# Designing a minibinder against S-adenosylmethionine decarboxylase proenzyme

Target sequence: MSQDEKVYGKHYLVEFQGCTPSTISHTSFVEKALLKAVEISQATYISHHVHQFSPQGVSAVVVIAESHFSIHTWPEDGYAAFDIFTCGEDMKPKKAIEYLATAFNAGNYSLQEISRGLP

Starting minibinder: MTEEEQDRALERGLDFVIDDDVYDFKRMGLSRARGEAHIRALFSDLSPKHQEDALEAFRRHWRQQ

Predicted complex (target, then binder):
């Protein structure tokens, strides 16, 4: 009870390592995987934007009622920086993370959970 | 990683992410042909090979659902 005071949300910071470059190079595939991950997390989708970098790489953000998902990929390094910020306790953010790890053929990932709104 | 390994990983990824589209398209009353056109448009930035991989994944799932 007292431990829940003043928490506005949780930030899930994910490092996807050893991703197959082809799975994180193009907006079409990354967008598809990301929107699916949003569904799997049970977040409430609002809108999104994706950007294709030349010669490769993707940055994308999805606005959800609970806040956002975002990703930026570095295919040349097999790396993607992914985050979920959410105020919803009923969401399944870790399911979304597992989904993306599979979609990107990630060799491994790390996860940091940070409470936001604490003094 | 070899080009062949990258190709196989993306092919598997396409199959993995397309799974639920068939369900959604059938629920919306779309024909298979309309669904295939949508899949082709959706992945138009991929190589011709991978566009075909996406279509084959869609057809496979369509037959199974």
């Amino acid at each position: 009870m007292s431990q829940d005071e003043k928490v506005y949300g949780k930030h899930y910071l994910v490092e996807f390592q050893g991703c197959t470059p082809s799975t994180i190079s193009h907006t079409s595939f990354v967008e598809k995987a990301l929107l699916k991950a949003v569904e799997i997390s049970q977040a409430t989708y609002i809108s999104h934007h994706v950007h294709q970098f030349s010669p490769q790489g993707v940055s994308a953000v999805v606005v959800i009622a609970e806040s956002h998902f975002s990703i930026h990929t570095w295919p040349e390094d097999g790396y993607a920086a992914f985050d979920i910020f959410t105020c919803g306790e009923d969401m399944k953010p870790k399911k979304a993370i597992e989904y993306l790890a599979t979609a990107f053929n990630a060799g491994n990932y790390s996860l940091q959970e940070i409470s936001r709104g604490l003094p | 990683m070899t080009e062949e390994e990258q190709d196989r990983a993306l092919e598997r990824g396409l199959d993995f992410v397309i799974d639920d589209d068939v369900y959604d398209f059938k629920r919306m009353g779309l024909s298979r042909a309309r669904g295939e056109a949508h899949i082709r448009a959706l992945f138009s930035d991929l190589s011709p090979k991978h566009q075909e991989d996406a279509l084959e994944a869609f057809r496979r799932h369509w037959r199974q659902q």

All structures and binding outcomes described here were computed, and none was measured.

## The binder's loop and second helix

The first mutant, D20I+F43K+D45N, was expected to be a much weaker binder than the starting design, and could not be placed reliably on the target. Binder D20 had formed a salt bridge with target K36, F43 had rested against target S28 and K32, and D45 had hydrogen-bonded to target T27 and S28. The changes removed both negative charges and put a lysine where it might repel K32.

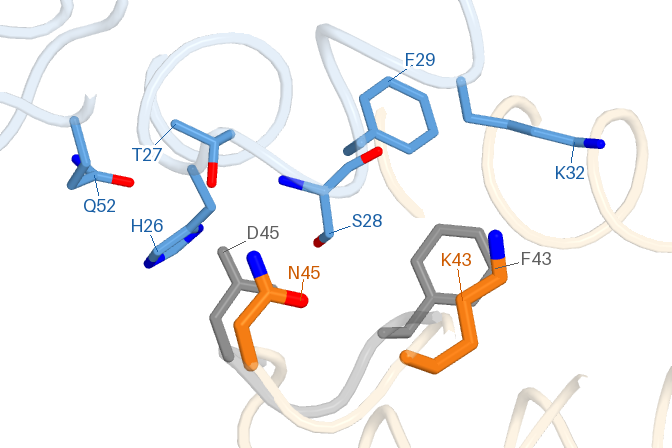
D45N and F43K, laid onto the earlier pose near target T27, S28 and K32, with old side chains gray, new ones orange and target residues blue. Each close-up shows one of several predicted models, with close polar atoms joined by dashes; the discussion ignores those that don't recur across predictions.

With G13Y+F16G+D45L, the modelled interaction became far weaker, again without a dependable pose. Binder G13 had only grazed target F29 and A103, and tyrosine may have been too large there. Glycine removed the F16 ring that lay against target Y99, T102 and A103, while leucine could not supply the side-chain hydrogen bonds of D45.

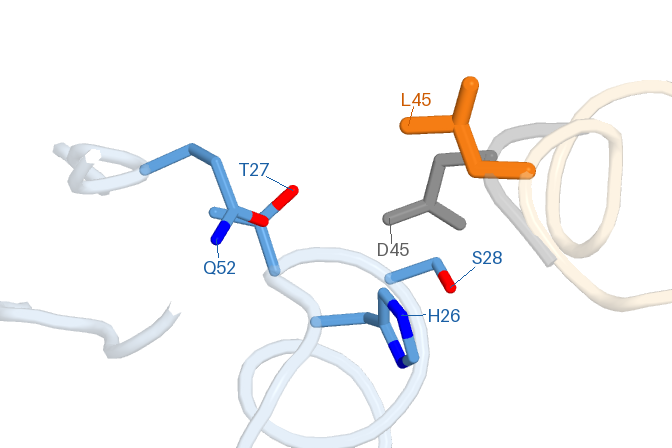
D45L, laid onto the earlier pose beside target H26, T27 and S28.

L42Y+E56D was expected to be a stronger binder and became the parent sequence. In the binder's second helix, L42 had contacted only target K32. Tyrosine kept that contact, reached target S28, and hydrogen-bonded to E31 and the K32 backbone. A ring tipped with a hydroxyl suits such a partly polar surface. Position 56 had no steady target contact before or after, so tyrosine was the likelier cause, although it was not tested alone.

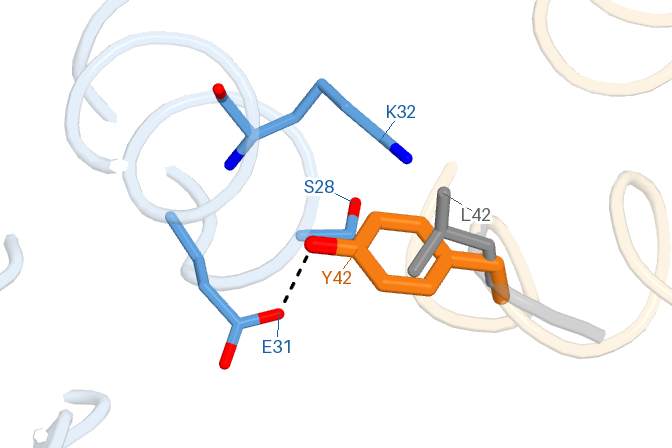
L42Y with target S28, E31 and K32.

## The binder's first helix and its neighbours

M1Y+Q6H+Y42A made the modelled interaction much weaker than the parent's and left the pose uncertain. Binder M1 had touched target T20, while Q6 had lain against target T20 and P21 and hydrogen-bonded to S22. A rigid histidine may not have reproduced glutamine's geometry, and alanine lacked both the ring and the hydroxyl of Y42.

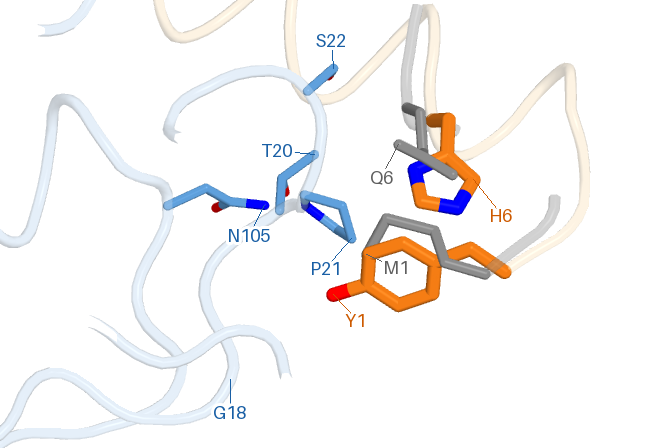
Q6H and M1Y near target T20, P21 and S22.

For D19A+F25Y+S44T the modelled interaction grew stronger, and this mutant became the parent sequence. Binder Y25 just brushed target K32, and positions 19 and 44 still had no steady target contact. The main differences lay nearby. Binder D20 traded its salt bridge with target K36 for a hydrogen bond to Y99, and no longer sat close to the like-charged target E39. Binder D21 settled against K32 and gained a salt bridge with K36. The benefit was probably indirect, through better charge pairing, and could not be assigned to one change.

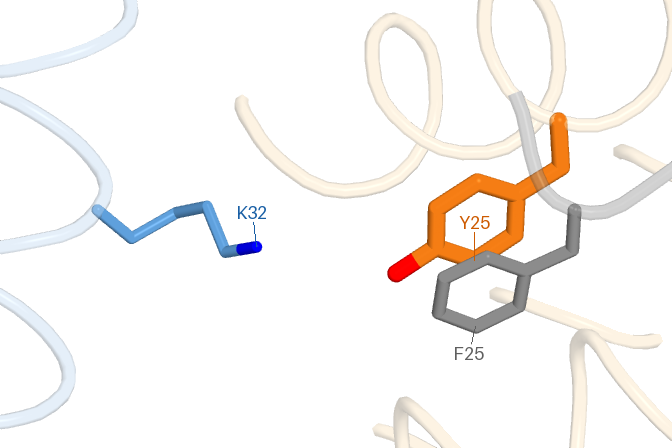
F25Y beside target K32.

## The hydrophobic patch and its polar borders

F16L+D20S+Y42M was expected to bind much more weakly than the new parent. Leucine still touched target Y99 and A103 but missed T102. Serine hydrogen-bonded to target K36 instead of Y99, and methionine kept only the K32 contact of Y42. Binder V17 also lost touch with Y99, and D21 lost its salt bridge with K36. The smaller side chains apparently covered too little of the surface.

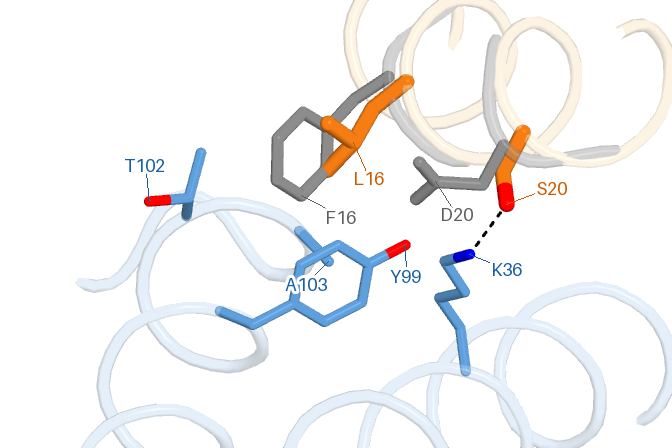
F16L and D20S with target K36, Y99, T102 and A103.

The modelled interaction also weakened sharply with L10E+R12M+L46I, for which no trustworthy pose emerged. Binder L10 had nestled against target S22, T23 and F29, where burying a charged glutamate would probably be costly. R12 had only skimmed target N105, and L46 had leaned on target H26, a fit that isoleucine's different branching may have altered.

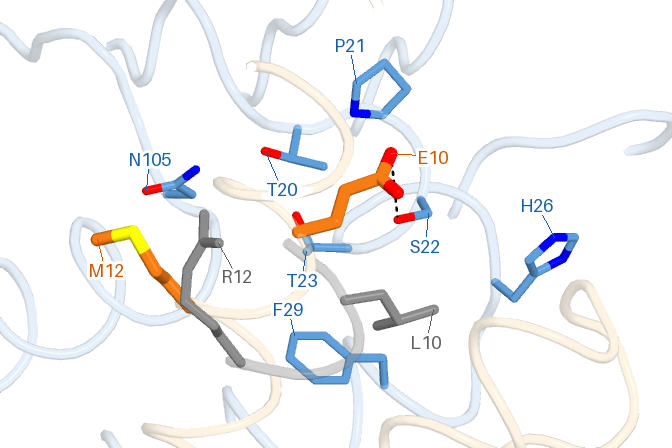
L10E and R12M near target S22, T23, F29 and N105.

A9R+D45T was expected to be a far weaker binder, and its position on the target was unresolved. Binder A9 had sat against target T20, perhaps with too little room for arginine. Threonine can hydrogen-bond, but it lacks the charge and reach with which D45 engaged both the backbone and side chains of target T27 and S28.

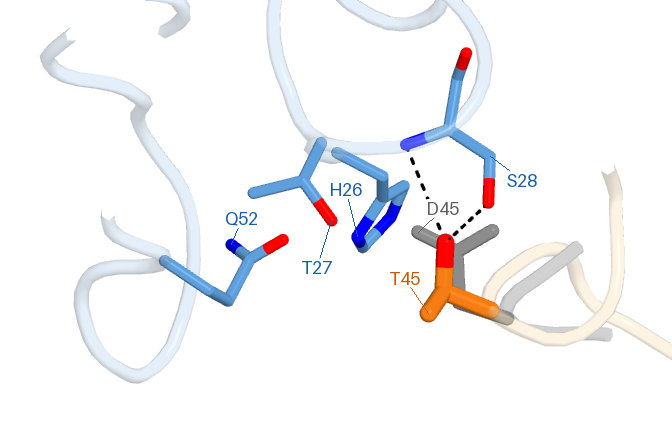
D45T beside target H26, T27 and S28.

D21E+Y42R greatly weakened the modelled interaction and gave no reliable pose. Binder D21 had paired with target K32 and K36. Glutamate kept the charge but carried it on a longer side chain. Arginine could in principle pair with target E31, yet it also put a positive charge where Y42 had lain against K32, which may have been unfavorable.

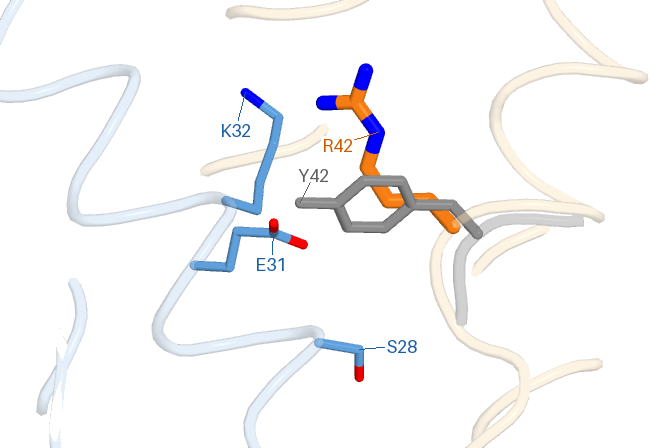
Y42R with target S28, E31 and K32.

Q6S+R12V+D45Y was likewise expected to be a much weaker binder, with no well-defined placement. Serine was probably too short to cover target T20 and P21 as Q6 had, and valine is less suited to a helix than arginine. At binder position 45, a bulky ring replaced the compact hydrogen-bond acceptor facing target T27 and S28.

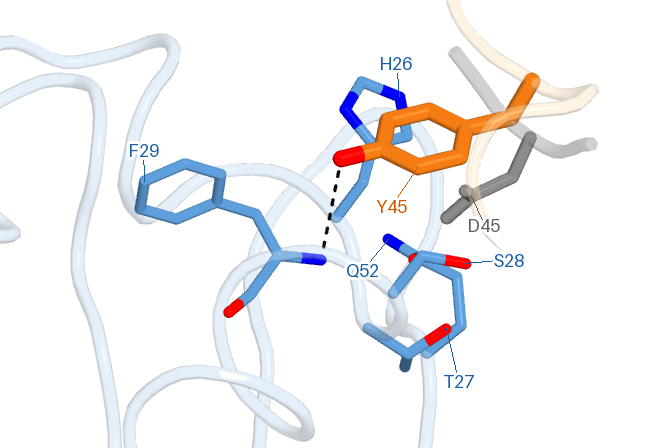
D45Y near target T27, S28 and F29.

With L10I+R12W, the modelled interaction became much weaker. Isoleucine touched target S22, T23 and F29 just as leucine had, and tryptophan exchanged a glancing contact with target N105 for one with T102. These contacts did not explain so large a loss.

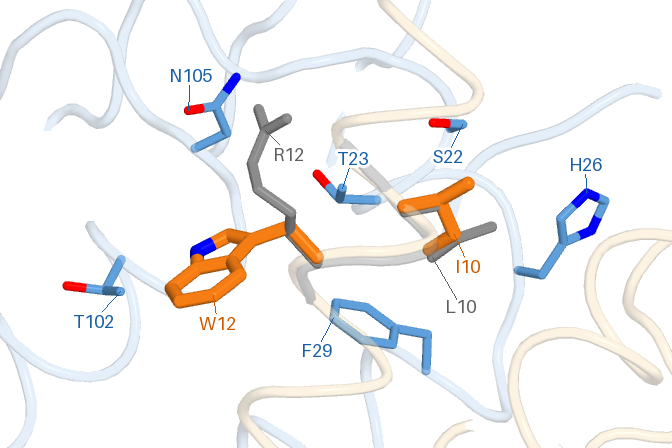
L10I and R12W with target S22, T23, F29, T102 and N105.

Q6Y+Y42Q+D45N was expected to be far weaker as a binder and could not be positioned with confidence. It altered the binder residues that hydrogen-bonded to target S22, to E31 and K32, and to T27 and S28. All the replacements could form hydrogen bonds, but polarity alone was apparently not enough without the same shape and charge.

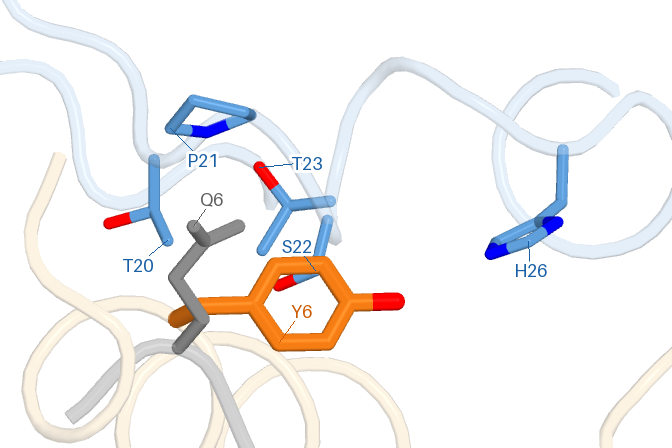
Q6Y, laid onto the earlier pose near target T20, P21 and S22.

## The surface around target F29, K32 and Y99

The modelled interaction of F16L+V17I+Y42M was much weaker than the parent's. Leucine again missed target T102, and methionine again lacked the hydrogen bonds of Y42. Isoleucine kept the contacts of V17 with target F29, K32 and A33, but not Y99. Binder D20 lost its hydrogen bond to Y99, and D21 no longer lay against K32. A new contact between binder A9 and target N105 did not compensate.

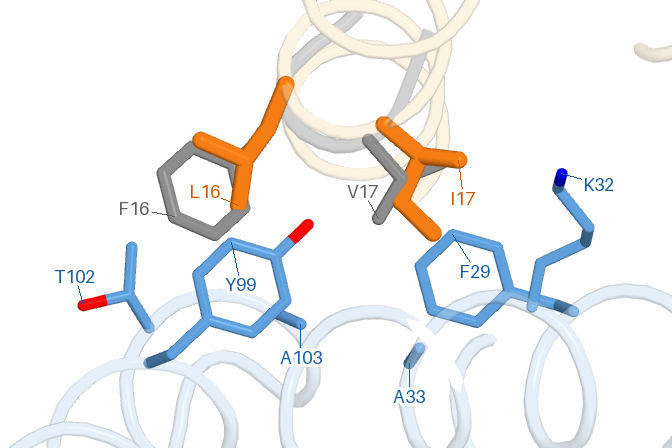
V17I and F16L with target F29, K32, A33, Y99, T102 and A103.

D20L+F43L+D45F was expected to be a much weaker binder, and its pose shifted. Binder L20 touched target K36 and Y99 without a hydrogen bond, while L43 made no steady contact. F45 left target T27 and S28 for S22, H26 and F29. Binder V17 reached target A103 and Y42 reached F29, but M1 and Q6 came away from T20, and Q6 from P21. Extra hydrophobic contact seemed a poor substitute for the polar anchors.

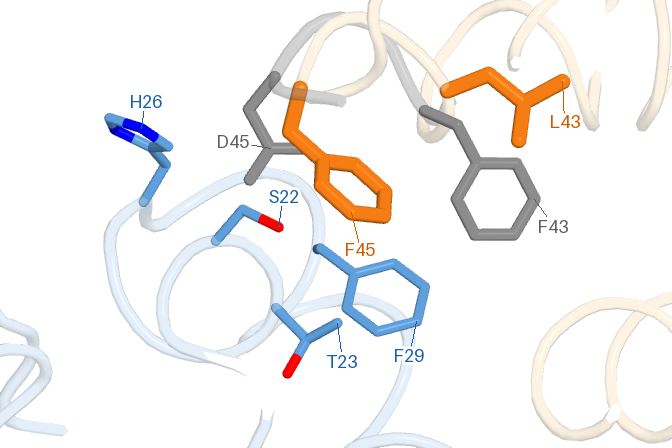
D45F and F43L near target S22, H26 and F29, with the old binder laid onto the new pose.

L10N+F16I+Y42L left the modelled interaction far weaker and the pose undetermined. Asparagine put a polar group where L10 had met target F29, and isoleucine removed the ring facing target Y99. Leucine at binder position 42 gave up tyrosine's hydrogen bonds, but the starting design had accommodated it, so the other changes probably contributed.

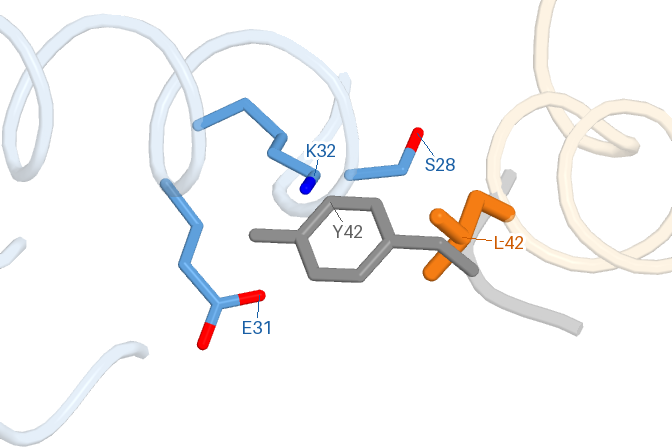
Y42L with target S28, E31 and K32.

G13M+F16W was expected to bind far more weakly. Methionine made fuller contact than glycine, meeting target T23, F29 and A103, and tryptophan kept the partners of F16. Binder Y42 even gained a hydrogen bond to the target S28 backbone. However, binder V17 lost target A33 and Y99, and D20 lost its hydrogen bond to Y99. The added bulk may have propped the helix away from the surface.

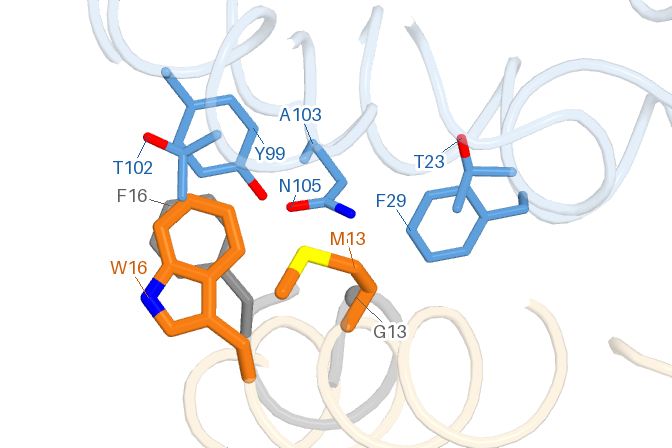
F16W and G13M with target T23, F29, Y99, T102 and A103.

With V17I+F43Y the modelled interaction became weaker, though by less than in the preceding mutant. Isoleucine retained all the partners of V17 this time. Binder Y43 touched target S28 but no longer K32, and neighbouring Y42 lost its hydrogen bond to the K32 backbone. A disturbed fit around K32 was a plausible cause, but neither change was tested alone.

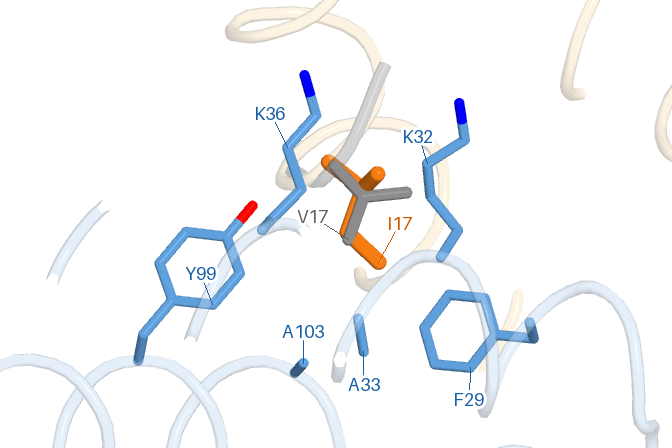
V17I with target F29, K32, A33 and Y99.

## The whole interface

The best design carried D19A+F25Y+L42Y+S44T+E56D. It was expected to be a much stronger binder than the starting design, and its interface was predicted with confidence.

Final minibinder: MTEEEQDRALERGLDFVIADDVYDYKRMGLSRARGEAHIRAYFTDLSPKHQEDALDAFRRHWRQQ

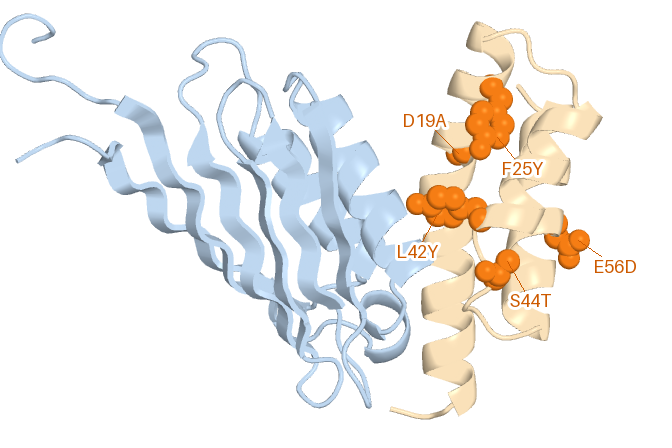
The final complex, with the target pale blue, the binder pale orange and the side chains that differ from the start as orange spheres.

Because every mutant combined changes, the preferences at single positions remained inferences. The predictions favored a snug hydrophobic face on the binder's first helix: L10, L14 and V17 over target F29, and F16 against target Y99, T102 and A103. Small residues suited binder positions 9 and 13, and Q6 held the target's T20 to S22 segment.

At the border, the predictions favored acidic binder residues, with D21 pairing with target K32 and K36, D24 with K36 despite the nearby E39, and D20 hydrogen-bonding to Y99. They also favored aromatic Y42 and F43 over target S28 and K32, with tyrosine adding hydrogen bonds to E31 and K32, and L46 against H26. Binder D45 provided a compact acceptor for target T27 and S28, and every mutant that replaced it was expected to be a much weaker binder.

The predictions argued against adding bulk or polarity to the hydrophobic face, removing the aromatic rings, placing positive charge beside target K32, and trading hydrogen bonds for hydrophobic contact.